User: The target is an HTH arsR-type domain-containing protein.

Target sequence: MRKVATPPEAPLGDDSAVVQLFKALAHPMRASIVYRLISSPADVTELVAFLGVSQPLVSHHLRVLRDAHLVESVRDGRRQSYSLIDDHVASIFIDTLEHTKEHDHDCHH

Starting minibinder: DMLTPAPFAGIIGNLAIYMLKRYAERVEKEDLSEEEKRRAVRAIGRALAKISIEFLETLEEMENQ

A model of the two together, with the target as the first chain:
């Protein structure tokens, strides 16, 4: 055990938050949920139909995504509707999956 | 309907790059001491190592047909 590793005041020194966010998305089912939510919000019933798995399993994955601050739930009458919080994550999915040519104009290489 | 290994790998790789770039930008723009910057950069390195291992294990599981 180290006596002093890192001060607790600076979140930038904590690798656990970055790793936790990655682990939340580095799961094929959770990545598929995020992908589905890019086009529109969905409730649990819609996600169950999309994924073809049990509702408890979908609810579990939504909880993981919500705890990682990737999705939020908003009450829509009697239903909880889930949507993406972070537009940058959505852009990464879209750019990667659709091979978007609009981004070829940046000066990287 | 589920992501196959190749698109999944691309998404996860680009996500890792995005997260590391955003983190590096914060390190340079925030008013951190040199010691704090060094600790933050080392935390990025540790995160990259852990993410790389997890990523490879996930790919192997998906490709195990």
């Amino acid at each position: 055990m180290r006596k002093v590793a890192t001060p607790p005041e600076a979140p930038l020194g904590d690798d656990s938050a970055v790793v936790q966010l990655f682990k939340a998305l580095a799961h094929p089912m959770r990545a598929s949920i995020v992908y589905r939510l890019i086009s529109s919000p969905a409730d649990v019933t819609e996600l169950v139909a999309f994924l073809g798995v049990s509702q408890p399993l979908v609810s579990h994955h939504l909880r993981v995504l919500r705890d990682a601050h990737l999705v939020e739930s908003v009450r829509d009458g009697r239903r909880q509707s889930y949507s993406l919080i972070d537009d940058h994550v959505a852009s990464i999915f879209i750019d990667t999956l659709e091979h978007t040519k609009e981004h070829d104009h940046d000066c990287h290489h | 309907d589920m992501l196959t290994p190749a698109p999944f790998a691309g998404i996860i790789g680009n996500l890792a790059i995005y997260m590391l770039k955003r983190y590096a930008e914060r390190v340079e723009k925030e008013d951190l001491s040199e010691e704090e910057k060094r600790r933050a950069v080392r935390a990025i390195g540790r995160a990259l190592a852990k993410i790389s291992i997890e990523f490879l294990e996930t790919l192997e599981e998906m490709e195990n047909q």

All structures and binding outcomes here are predicted rather than measured. What does P7E/G10L/S52Y do for the binder?

Expert: Computed binding is about unchanged, so the start stays. In binder helix 1, E7 rests against target L97, which proline only grazed, while L10 merely brushes target T96 and T100. In helix 2, neither serine nor tyrosine at 52 keeps steady contact with the target.

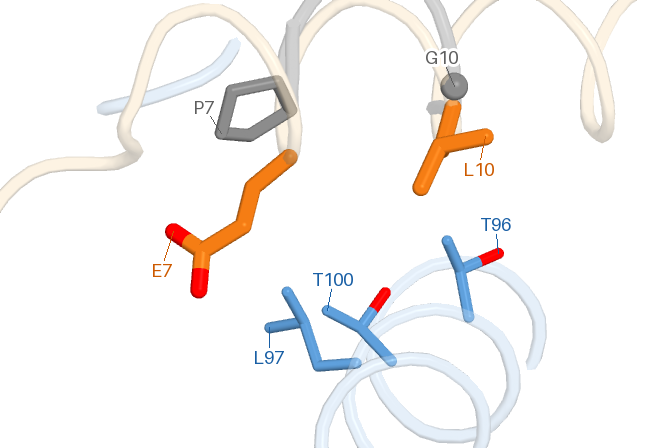
P7E/G10L near target T96, L97 and T100, with old side chains gray, new ones orange and target residues blue. Here and below, any dashes link polar atoms that lie close in one sampled model; the discussion ignores those that don't recur across predictions.

User: What about Y23N/R39Y?

Expert: This candidate scores below the start and is dropped. Binder Y23, in helix 1, lay against target L12 and hydrogen-bonded to its backbone, while R39, in helix 2, skimmed target G13. The changed binder cannot be placed reliably. Asparagine may be too short to replace the ring, though either change could be responsible.

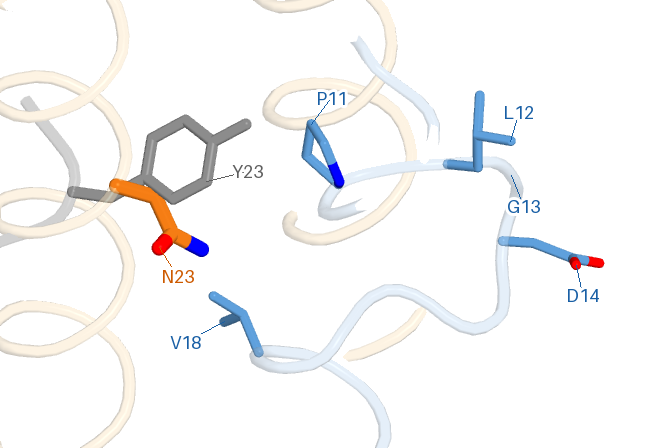
Y23N beside target L12, G13 and V18.

User: How does F8M/A40K fare?

Expert: The modelled interaction gets much stronger, making this the best design so far. In helix 1, F8 touched target A26, H27, P28 and A31, whereas M8 keeps P28 and A31. In helix 2, A40 sat against target L12, whereas K40 just reaches target D15.

The binder also shifts: its M2 meets target F50, its L3 moves from target A31 to Y35, and its Y23 leaves target L12 to hydrogen-bond with D15. Flexible methionine may permit a better overall fit than a rigid ring, but neither change is tested alone.

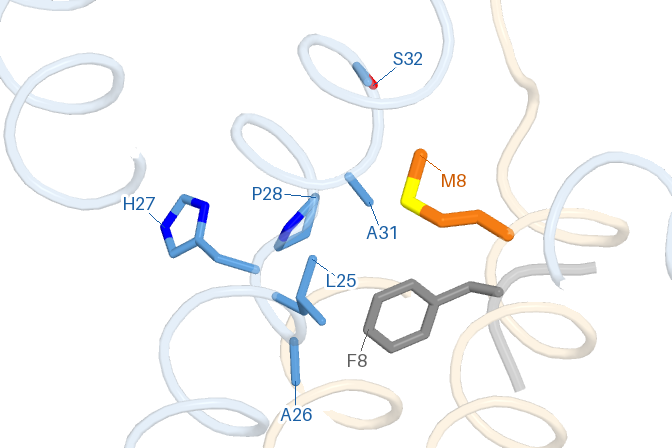
F8M among target A26, H27, P28 and A31.

User: And M8Q/I44K/M62F on top of that?

Expert: It is predicted to destabilize the complex severely and is set aside. Binder M8 covered target P28 and A31, while in helix 2, I44 met target D15 and V18, and M62 met target P28. No dependable binding geometry emerges. Burying polar glutamine or charged lysine against nonpolar side chains is a plausible cost, as is the bulk of phenylalanine.

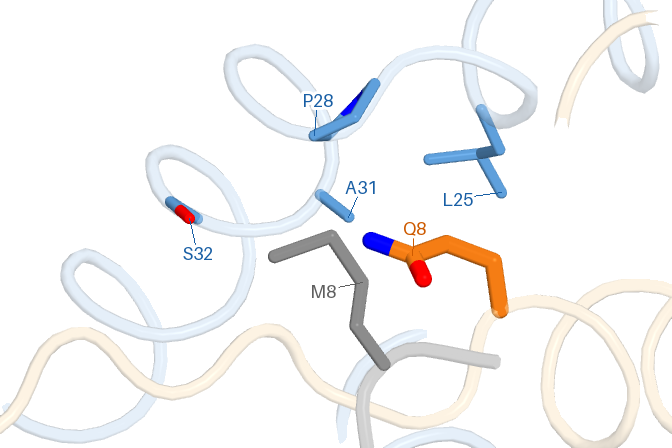
M8Q near target P28 and A31.

User: What happens with R39F/S52F/F55M?

Expert: Computed binding goes down, so these helix 2 changes are not kept. F39 loses arginine's faint contact with target P8, F52 leans on target F22 more than serine did, and M55 retains target A26, H27 and P28. Elsewhere, binder I12 gains target A31 and binder M8 loses target P28. The contacts do not single out a cause.

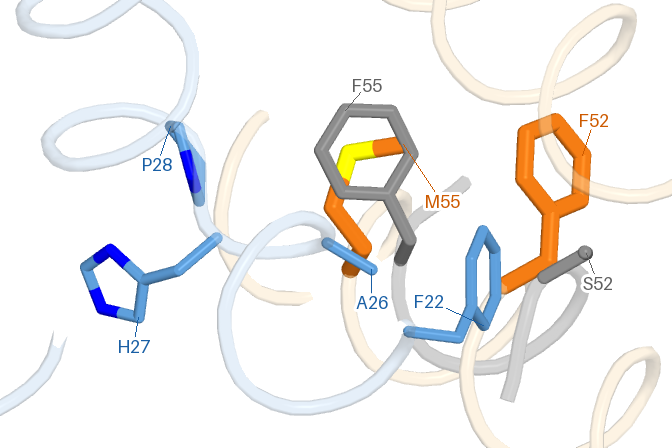
F55M and S52F with target F22, A26, H27 and P28.

User: How about M8G/I11T/M19Y?

Expert: That scores far below the best design so far, with no trustworthy placement. All three helix 1 positions made nonpolar contacts: M8 with target P28 and A31, I11 with target F93, T96 and L97, and M19 with target V18, L21 and F22. Glycine removes a side chain and can loosen a helix, threonine is smaller and more polar, and tyrosine adds bulk. Any of these could contribute.

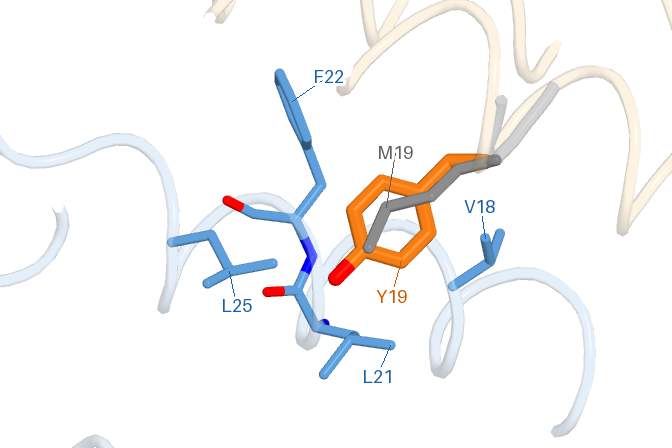
M19Y laid onto the earlier design's pose, near target V18, L21 and F22.

User: What does S52Y do alone?

Expert: It is computed to be favorable and is carried forward. Serine hardly reached target F22, whereas tyrosine lies against it, probably adding useful aromatic packing. The same tyrosine had no steady partner in the first candidate, so its value may depend on the shift that came with F8M/A40K.

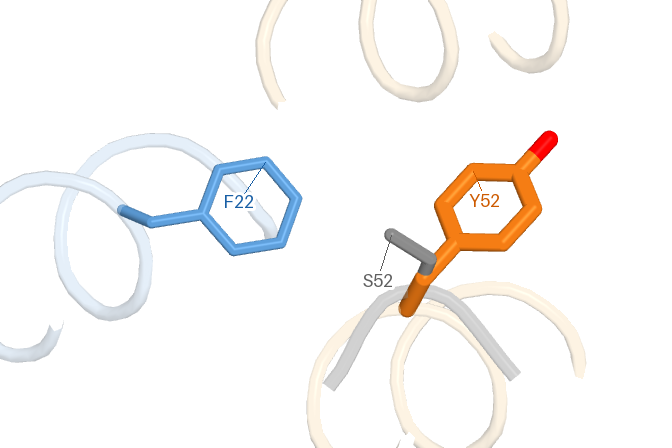
S52Y beside target F22.

User: And M2N/M19L?

Expert: The modelled interaction holds about level, and neither change is adopted. In the binder's opening loop, N2 keeps methionine's contact with target F50 and adds a hydrogen bond to target S32. L19 meets target V18, L21 and F22, as M19 did. The new bond may only repay the cost of displacing water.

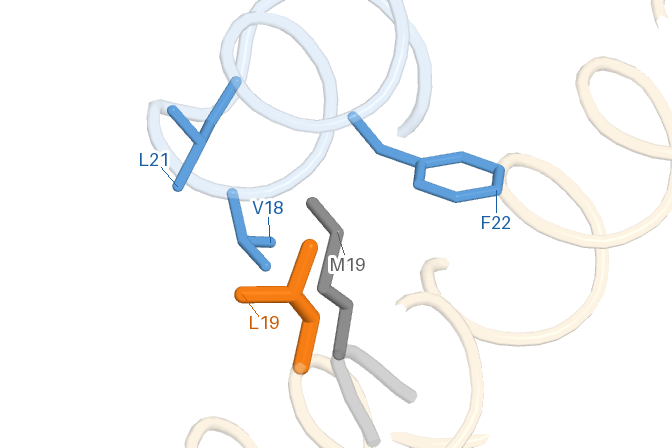
M19L with target V18, L21 and F22.

User: What is the effect of K40L/M62R?

Expert: The pair is computed to be highly unfavorable, leaving the binder's position uncertain. Binder K40 had only glancing contact with target L12, while M62 rested on target P28. Charged arginine may suit that proline poorly, but losing the lysine could also matter.

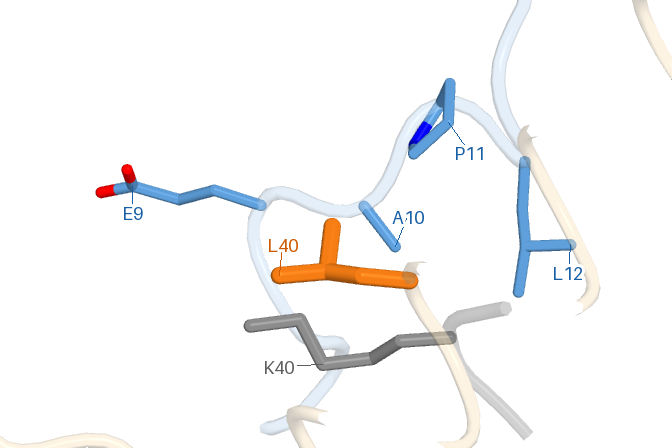
K40L near target P11 and L12.

User: How does I44V compare?

Expert: It scores alongside the best design so far, which stays. Isoleucine contacted target V18, and valine contacts both V18 and V19. Both side chains are branched and hydrophobic, which probably explains the tolerance.

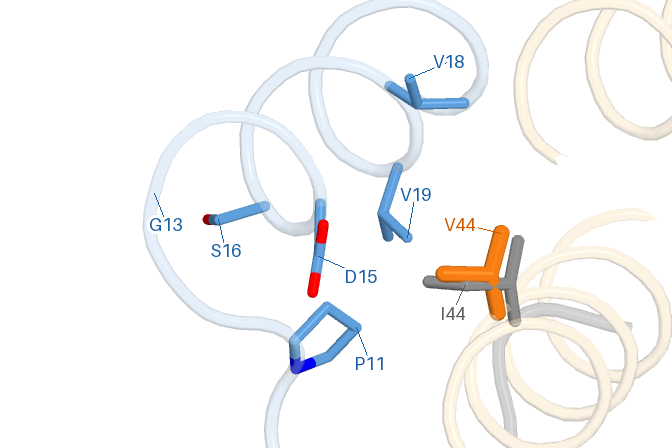
I44V beside target V18 and V19.

User: What about F55V?

Expert: Computed binding goes down sharply, and no convincing arrangement is found. Binder F55 spanned target A26, H27 and P28. Valine is probably too short to cover that stretch, and it is also less suited to a helix.

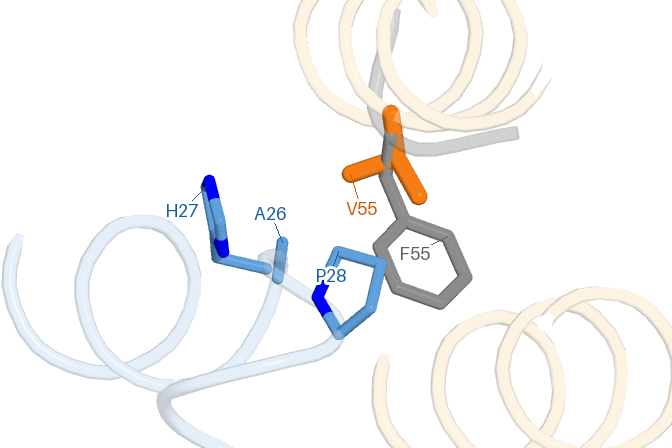
F55V near target A26, H27 and P28.

User: And M19L by itself?

Expert: It is predicted to leave the complex about as stable, so M19 stays. Leucine keeps target L21 and F22 but loses V18, suggesting that this contact contributes little.

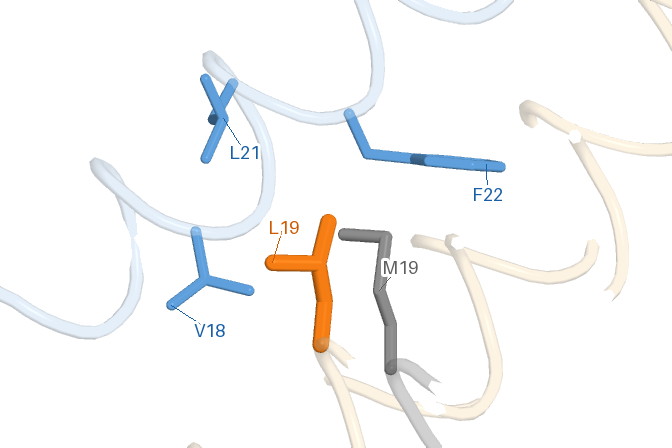
M19L beside target V18, L21 and F22.

User: What comes of G10Y/R39F/A47Y?

Expert: Computed binding hardly moves, and the candidate is not kept. Y10 lies against target T96 and T100, where glycine only skimmed T96. Y47, in helix 2, retains alanine's contact with target V19, adds P11 and hydrogen-bonds to the backbone of target E9. Binder position 39 still has no steady partner. The extra contacts bring no evident benefit.

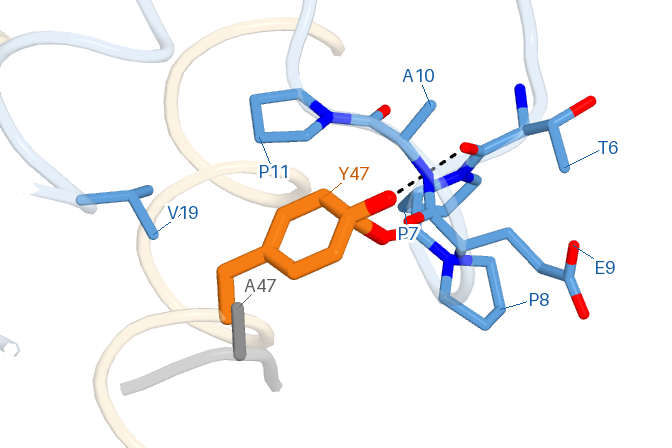
A47Y with target E9, P11 and V19.

User: How does I12W do?

Expert: The modelled interaction gets much weaker. In helix 1, I12 sat against target F22 and A26. Tryptophan keeps both, adds target L25, A31 and F93, and hydrogen-bonds to the L25 backbone. Those contacts do not explain the loss, though the large ring may strain the surrounding fit.

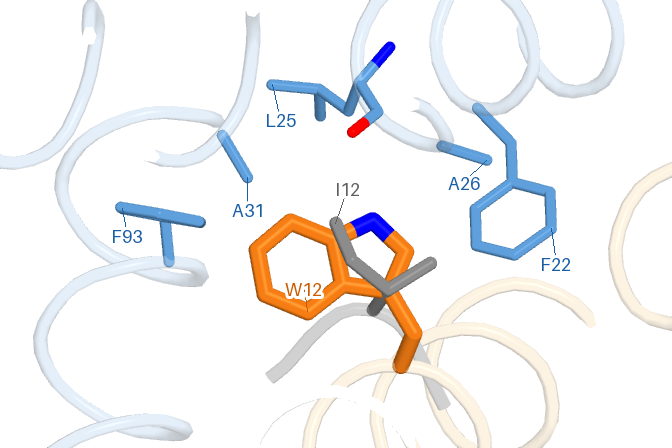
I12W among target F22, L25, A26, A31 and F93.

User: What about M19Q?

Expert: It scores about level with the best design so far and is not adopted. Methionine nestled against target V18, L21 and F22, while glutamine only brushes V18 and L21. Together with M19L, this suggests that close packing at binder position 19 is dispensable.

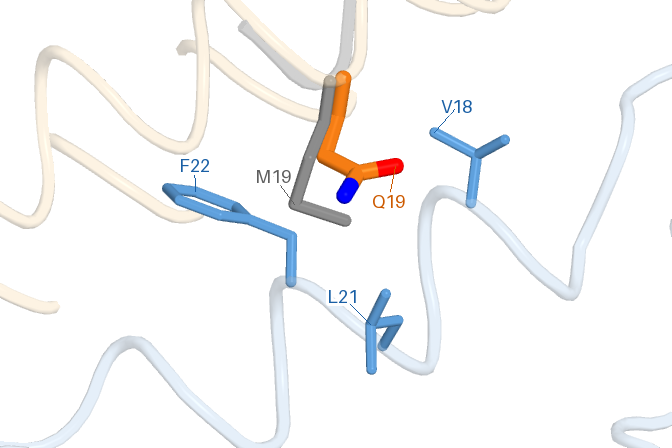
M19Q near target V18, L21 and F22.

User: And P7E/G10L/I44V?

Expert: This combination is predicted to stabilize the complex and is kept. E7 settles against target L97 more fully than proline, perhaps through its nonpolar stem. L10 lightly touches target T100 as well as T96, and V44 adds target V19 to V18. I44V alone was neutral, as was P7E/G10L with S52Y on the start, so the gain may depend on context and belongs to no single change.

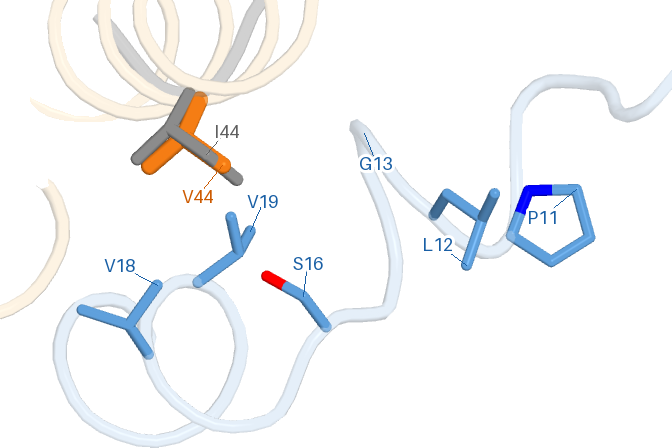
I44V with target S16, V18 and V19.

User: Which design comes out best overall?

Expert: The one carrying P7E/F8M/G10L/A40K/I44V/S52Y. It scores far above the start, and its interface is predicted with confidence.

Final sequence: DMLTPAEMALIIGNLAIYMLKRYAERVEKEDLSEEEKRRKVRAVGRALAKIYIEFLETLEEMENQ

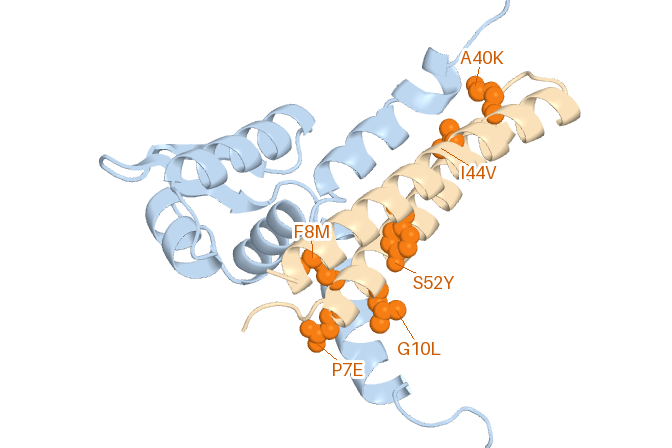
The whole final complex, with the target pale blue, the binder pale orange and side chains that differ from the start as orange spheres.

User: What does this target want from a binder?

Expert: The predictions favor a mostly hydrophobic face across two helices. On helix 1, that means medium-sized side chains: M8 against target P28 and A31, I11 against target F93, T96 and L97, and I12 against target F22, A26 and A31. Binder L15 and Y18 extend the face around target I92, and binder N14 hydrogen-bonds to target T96, though these three are never varied.

On helix 2, they favor aromatic rings, with Y52 at target F22 and F55 across target A26, H27 and P28, both supported by single changes. Valine or isoleucine at binder position 44 suits target V18, and binder M62 helps cover target P28. Binder position 19 accepts methionine, leucine or glutamine.

The clearest things to avoid are tryptophan at binder position 12 and valine at 55. Polar or charged replacements at 8, 11, 44 and 62 also look risky, though they appear only in combinations. Throughout, the predictions favor side chains that fit their site over those that simply add contacts.